# Side-chain substitutions in a minibinder against an anti-sigma factor antagonist

The target was an anti-sigma factor antagonist from Planctomycetota.

Target sequence: MSDEPELDSSDDSGFHSPQYALTEDGLLKVYSVGPTTVLGFDGQDVPSEFNAAHYRAAISDLLVANDSSIVAFDLSGVKLVPSGMLGLLVSLKQLDKLTPTVQIFNPSDDVKEVLQITKLNTLIEVHELEA

Starting binder: NPNIIYPDGLSDEQIKQVLERVKKEHKRRFGDKIKLNEELVDIFFYLMKKGKLILDINEAVDFLEAYAKQ

Modelled complex:
Amino acid sequence: MSDEPELDSSDDSGFHSPQYALTEDGLLKVYSVGPTTVLGFDGQDVPSEFNAAHYRAAISDLLVANDSSIVAFDLSGVKLVPSGMLGLLVSLKQLDKLTPTVQIFNPSDDVKEVLQITKLNTLIEVHELEA
Amino acid sequence: NPNIIYPDGLSDEQIKQVLERVKKEHKRRFGDKIKLNEELVDIFFYLMKKGKLILDINEAVDFLEAYAKQ
């Protein structure tokens, strides 16, 4: 019957596809919202010049709006994290109205080493996301 | 702008100078209220030397503060 589906142009394989940009710089994307809200950078590196305080505020508002107890970052494709990202991750544990669980998915080996040597891996959860 | 330091091509002395700027800013902001975490500063040196960390002076100090409050 339908003999050649192998060549289809389906893009359903994008289970991690962003829904929209959360921040005005267009770089931090929302992948899904709910009890777990998933954010990411669409497979690109974290911006070195991002405003961590503005990201923190935007994330906090998003979590409150969606009653999220978990915020997860999909870091697939991220090669390096800037120091601002490290500070952001820690500060999300210290939100005024929330104490969300912070999760990192799919960190590169270099990013994993950063999280381990700084001991952030004892404060946040590090996971591999099954594609 | 001048606060963001990319690790590529930096000598040990250049990284040391960057981290002296971090220490100076930490002392300016916190004085004796927050003790400087020298182990984390040494880790920043190591990570920059290996090309694994892009460091912004102000954000590194923010991280040191946030970490100390844990």
């Amino acid at each position: 019957m339908s003999d050649e589906p192998e060549l289809d142009s389906s893009d359903d394989s994008g289970f991690h596809s962003p829904q929209y940009a959360l921040t005005e710089d267009g770089l931090l994307k929302v992948y899904s919202v709910g009890p777990t809200t998933v954010l990411g950078f669409d497979g690109q590196d974290v911006p070195s010049e991002f405003n961590a305080a503005h990201y923190r505020a935007a994330i906090s508002d998003l979590l409150v709006a969606n009653d999220s107890s978990i915020v997860a970052f999909d870091l697939s494709g991220v090669k390096l994290v800037p120091s601002g990202m490290l500070g952001l991750l820690v500060s999300l544990k210290q939100l005024d109205k929330l104490t969300p669980t912070v999760q990192i998915f799919n960190p590169s080996d270099d990013v994993k080493e950063v999280l381990q040597i700084t001991k952030l891996n004892t404060l946040i959860e590090v996971h591999e996301l099954e594609a | 702008n001048p606060n963001i330091i990319y690790p590529d091509g930096l000598s040990d002395e250049q990284i040391k100078q960057v981290l002296e700027r971090v220490k100076k800013e930490h002392k300016r902001r916190f004085g004796d209220k927050i003790k400087l975490n020298e182990e984390l500063v040494d880790i920043f040196f190591y990570l920059m030397k290996k090309g694994k960390l892009i460091l912004d002076i102000n954000e590194a100090v923010d991280f040191l503060e946030a970490y100390a409050k844990q």

Every structure and binding outcome below is a prediction from computed models, not a measurement.

## Candidate 1

For E39→W/K52→N/L55→S, predicted affinity fell far below that of the starting binder, which remained the current lead. W39, in the binder's second helix, rested on target T118 and K119 but could not keep glutamate's salt bridge to K119. N52, in a loop, gave up salt bridges to target D110 and E113 and lay against L80, while position 55 stayed peripheral. Binder Y6 also lost its hydrogen bond to target S48. No single substitution could be blamed.

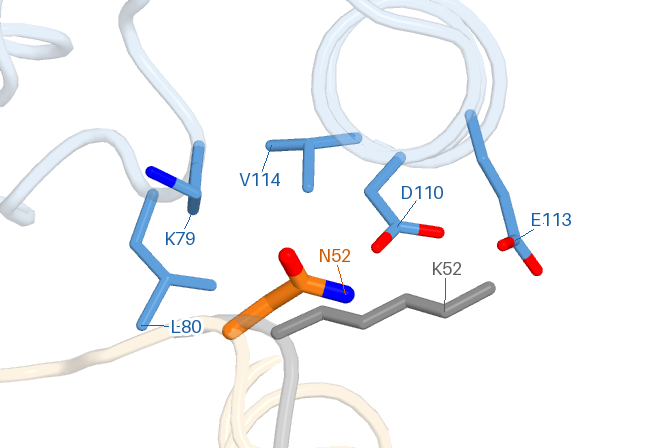
K52→N near target L80, D110 and E113, with the old side chain gray, the new one orange and target residues blue. Here and below, any dashes link polar atoms that lie close in one sampled model; only those that persist from model to model count as bonds in the text.

## Candidate 2

After L55→K/A60→F, modelled binding was greatly reduced, and no reliable complex emerged. Loop residue L55 and third-helix residue A60 had only grazed target S83. The added charge or the bulky ring may have disturbed the binder's local packing.

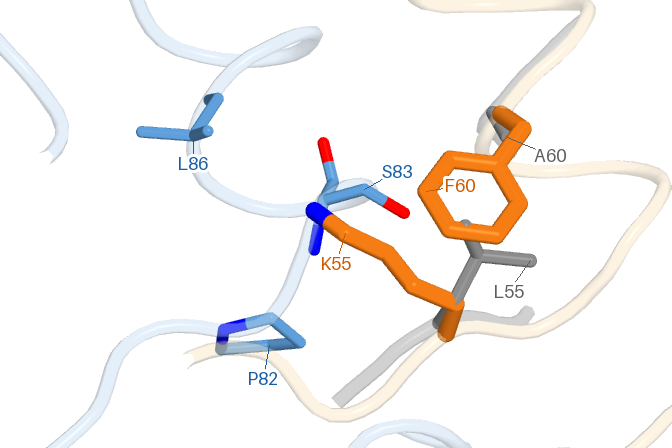
L55→K/A60→F with target P82, S83 and L86.

## Candidate 3

The predicted effect of Y46→K/Y67→Q on affinity was detrimental. Y46, in the second helix, had hydrogen-bonded to target E113 and covered I117, whereas lysine found no stable partner. Y67, in the third helix, had hydrogen-bonded to the target's T118 backbone and packed against L120, which glutamine only skimmed. A new salt bridge from binder K50 to target E113 apparently could not make up for the two rings.

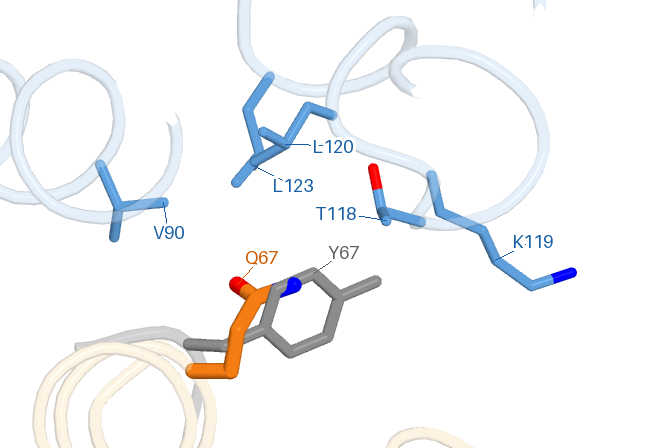
Y67→Q with target V90, T118, L120 and L123.

## Candidate 4

Under Y6→D, predicted binding was severely impaired. This loop tyrosine had both lain against target S48 and hydrogen-bonded to it. Aspartate held no lasting contact, probably because it was too short and brought negative charge near target E49. Binder Y67 also lost its packing on target L120.

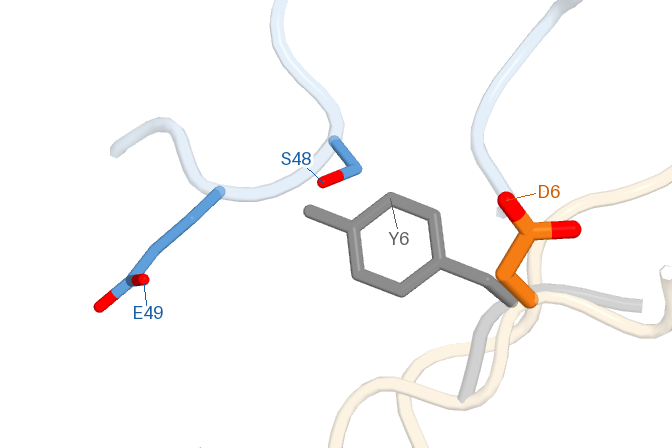
Y6→D with target S48 and E49.

## Candidate 5

With G51→K, predicted affinity improved, and this candidate became the current lead. Both glycine and lysine merely brushed target L80 from the binder's loop, so the contacts did not explain the gain.

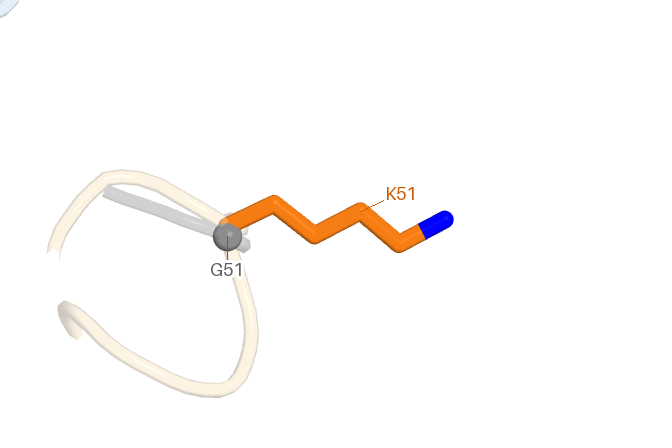
G51→K, with no target residue close enough to be drawn.

## Candidate 6

After I4→L/I43→F/E59→T, modelled binding dropped sharply. L4 still met target S48 and E49, and F43, in the second helix, still met I117. T59, in the third helix, kept its contact with target G84 and added hydrogen bonds to S83 and the G84 backbone. The contacts left the loss unexplained, but extra hydrogen bonds evidently did not guarantee a better design.

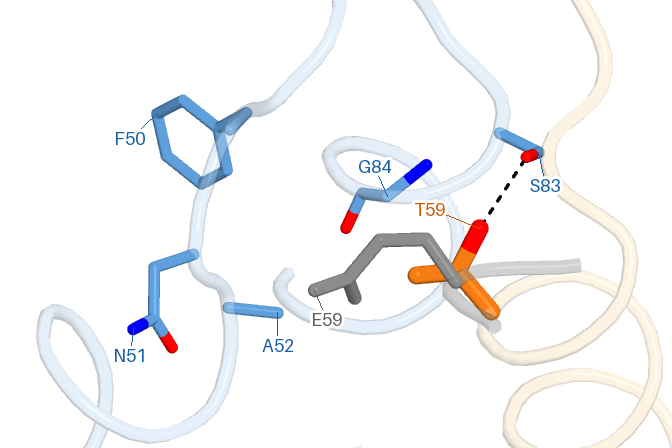
E59→T with target F50, N51, S83 and G84.

## Candidate 7

The expected effect of E59→A on affinity was strongly detrimental. Glutamate had packed against G84 in a target helix, while alanine scarcely reached S83 or G84. Because glycine has no side chain, it leaves room that a longer binder residue can fill, and that coverage plausibly mattered here.

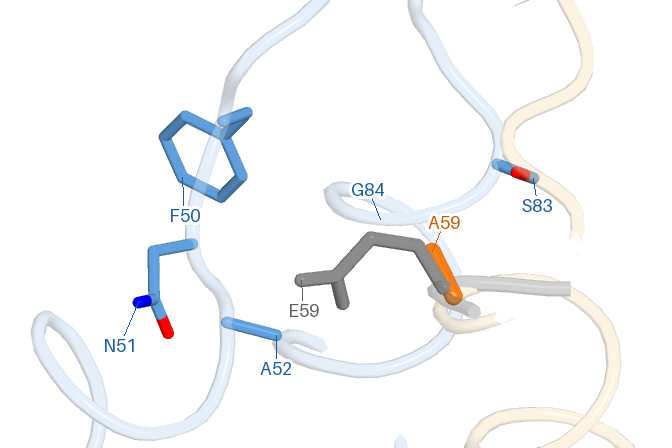
E59→A with target F50, N51, S83 and G84.

## Candidate 8

Under I4→L/I43→F/Q70→Y, predicted binding was greatly impaired. The C-terminal Y70 met the same target residues as glutamine had, V90, Q94 and L123. F43 remained on target I117, and L4 kept S48 but lost E49. Sharing I4→L/I43→F with candidate 6 cast suspicion on that pair, although neither substitution was tested alone.

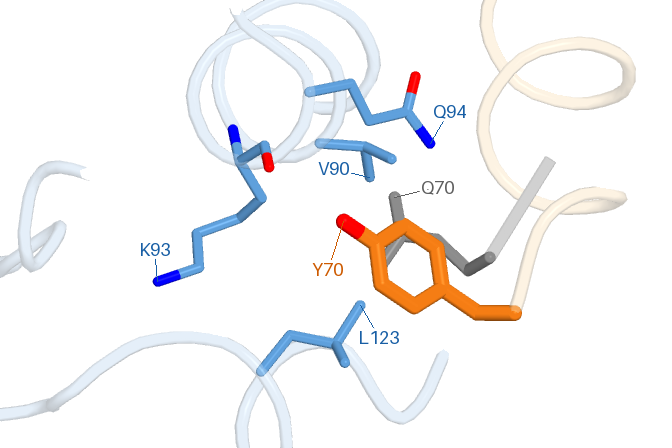
Q70→Y with target V90, K93, Q94 and L123.

## Candidate 9

With Q14→E, predicted affinity was essentially unaltered, and the substitution was not kept. Neither side chain made steady contact with the target from the binder's first helix, which probably explained why the new charge mattered little.

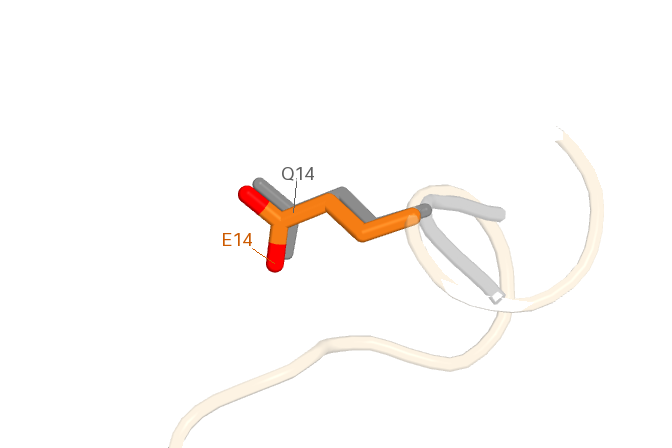
Q14→E, with no target residue close enough to be drawn.

## Candidate 10

After K51→G/F63→H/Y67→D, modelled binding was much reduced, with no dependable docking arrangement. Besides undoing the earlier gain at position 51, this candidate replaced two aromatic residues in the third helix. F63 had covered target L86, G87, V90 and L120, and Y67 had engaged L120 and the T118 backbone. Polar histidine and charged aspartate were probably poor partners for this largely nonpolar patch.

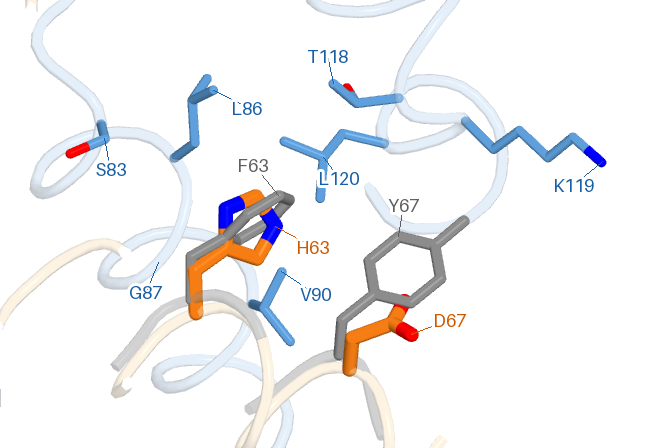
F63→H/Y67→D with target L86, G87, V90, T118 and L120.

## Candidate 11

The predicted effect of K35→P/K52→L on affinity was beneficial, making this the current lead. Loop position 35 stayed clear of the target, although proline may have stiffened the loop. L52 still packed against target D110 and E113, without lysine's salt bridges. Those charge pairs were therefore dispensable in this setting, perhaps because exposed salt bridges compete with water. The gain could not be assigned to either substitution alone.

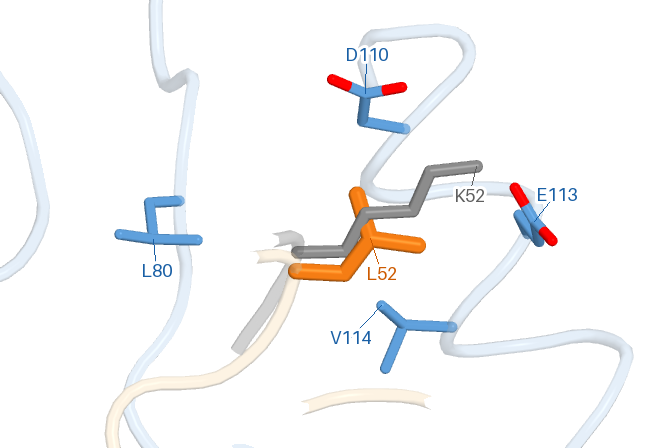
K52→L with target L80, D110, E113 and V114.

## Candidate 12

Under D8→G/N37→D/F44→L, predicted binding improved, and all three substitutions passed into the current lead. Positions 8 and 37 lay in loops and position 44 in the second helix, and none held a steady target contact before or after. Any benefit was presumably indirect, perhaps through the binder's own shape.

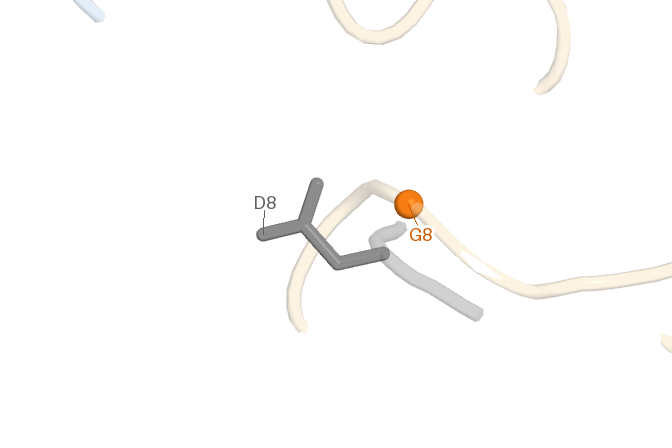
D8→G, with no target residue close enough to be drawn.

## Candidate 13

With P7→V/L53→D/L55→T, predicted affinity was severely compromised, and the binder could not be placed with confidence. All three positions lay in loops. P7 had rested on target L80 and L53 on S83 and L86, while L55 had just touched S83. Putting a carboxylate against target L86 was a plausible cause, though the other substitutions may have contributed.

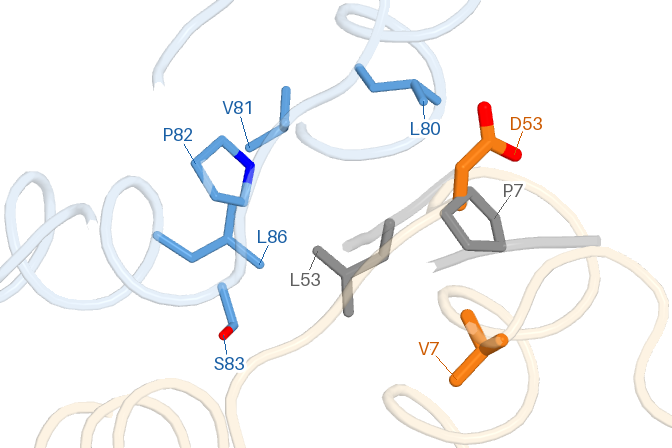
L53→D and P7→V, laid onto the earlier design's pose, with target L80, P82, S83 and L86.

## Candidate 14

After L53→A/F63→Y, modelled binding fell steeply. A53 left target S83 and L86 and only grazed L80 and V81. Y63 kept target L86 but lost G87, V90, T118 and L120, suggesting that the site had little tolerance for an added hydroxyl, although the smaller residue at 53 may also have shifted the binder. Farther away, binder I4 lost target E49 and Y6 lost S48.

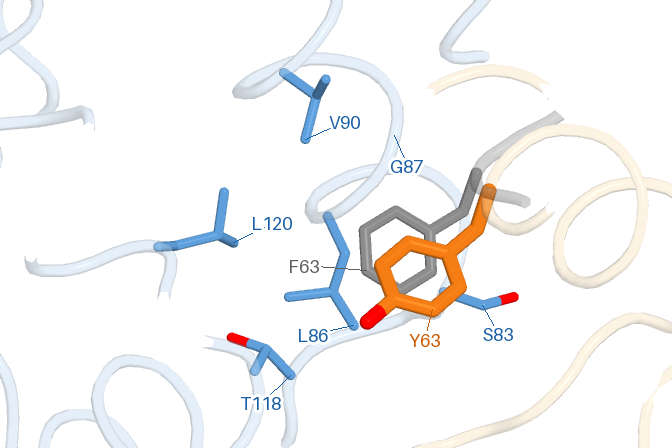
F63→Y with target L86, G87, V90, T118 and L120.

## Candidate 15

For K69→G, little effect on affinity was predicted, and the current lead was retained. Both residues made only glancing contact with target Q94 from the end of the third helix. Binder Q70 lost its hydrogen bond to Q94, which suggested that this bond contributed little.

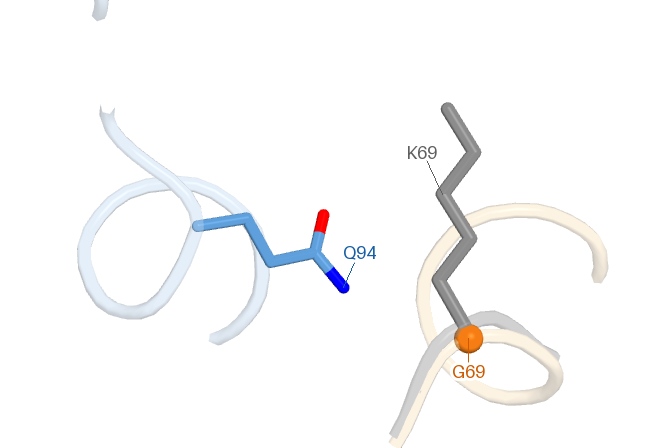
K69→G with target Q94.

## Candidate 16

Under L53→R, predicted binding was severely impaired, and no credible complex formed in the model. This single substitution isolated the leucine that had packed against target S83 and L86. Together with the aspartate and alanine candidates, it suggested that the site needed an uncharged side chain with enough nonpolar bulk to fill it.

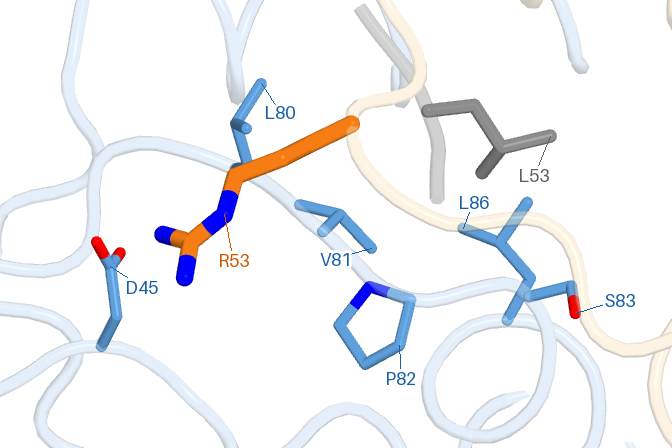
L53→R, laid onto the earlier design's pose, with target L80, V81, P82, S83 and L86.

## Candidate 17

With L53→E/E59→R/F63→E, predicted affinity was heavily compromised, and the binder's placement was again uncertain. Charges replaced both L53 and F63, the nonpolar partners of target L86. Arginine also reversed the charge of E59, which in the current lead hydrogen-bonded to the target's A52 backbone and lay against S83 and G84. Any of the three could have been damaging.

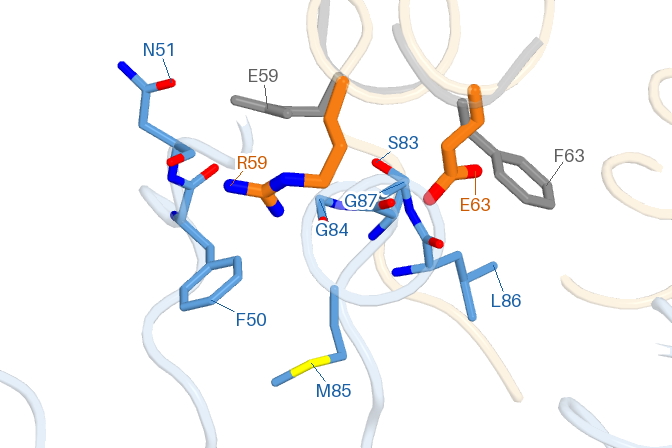
F63→E and E59→R, laid onto the earlier design's pose, with target S83, G84, L86 and G87.

## Candidate 18

After D56→Y, modelled binding was greatly reduced. The backbone hydrogen bond from this loop position to target S83 survived, and the ring added packing against P82. However, binder Y6 lost its hold on target S48, and I4 lost E49. The larger side chain may have displaced the N-terminal segment, trading established contacts for a less useful one.

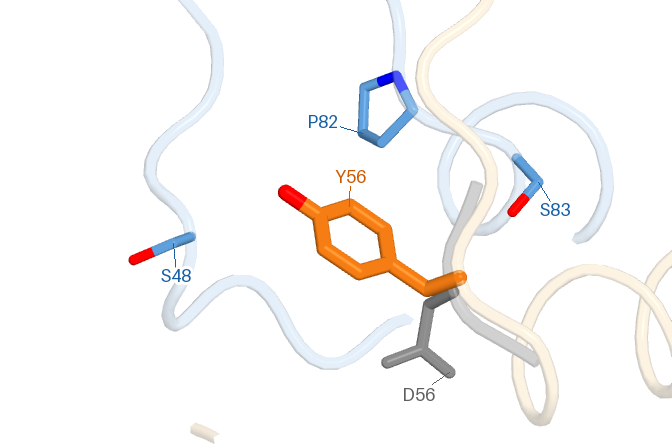
D56→Y with target S48, P82 and S83.

## Candidate 19

The predicted effect of P7→N/I43→Y on affinity was detrimental. Y43 spread from target I117 onto T118 and K119, and new contacts included a salt bridge from binder K50 to target E113. Meanwhile, N7 gave up proline's packing on target L80, Y6 left S48, and binder I54 lost its backbone hydrogen bond with target V81. The losses along the target's loops seemed to outweigh the gains.

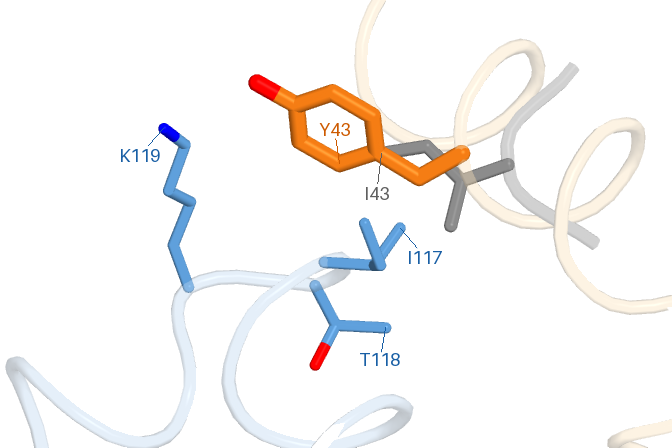
I43→Y with target I117, T118 and K119.

## The resulting design

Candidate 12 was the best overall, carrying D8→G/K35→P/N37→D/F44→L/G51→K/K52→L. Its interface was modelled with confidence, and it was predicted to bind far better than the starting binder.

Final binder: NPNIIYPGGLSDEQIKQVLERVKKEHKRRFGDKIPLDEELVDILFYLMKKKLLILDINEAVDFLEAYAKQ

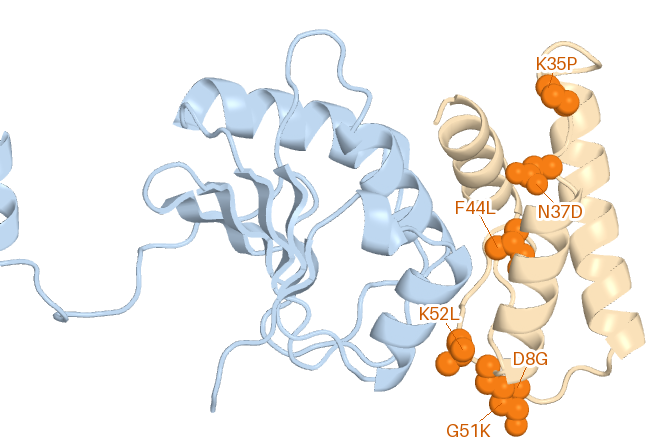
The final complex, with the target pale blue, the binder pale orange and side chains that differ from the start as orange spheres.

## What the predictions favored

The predictions favored nonpolar coverage of the target surface around L86, with leucine at binder position 53 and phenylalanine at 63. Beside them, binder I54 and D56 formed backbone hydrogen bonds to the target's V81 to S83 segment, and glutamate at 59 covered G84. At the target's S48 loop, tyrosine was favored at binder position 6, with I4 and P7 packing nearby.

On the target helix bearing E113 and I117, the best design placed nonpolar I43, L47 and L52, while binder Y46 and Y67 combined ring packing with hydrogen bonds to target E113 and the T118 backbone. Support for these residues came from modelled contacts and combined substitutions, so their individual importance was less certain.

The predictions argued against charge at binder position 53, truncation at 6 or 59, and a bulky ring at 56. Candidates with polar replacements at 63 or 67, or aromatic ones at 43, also fared poorly, always alongside other changes. Salt bridges at 52 were unnecessary, and positions 14 and 69 tolerated the substitutions tried. The favored route was to preserve the central contacts and vary the residues around and behind them.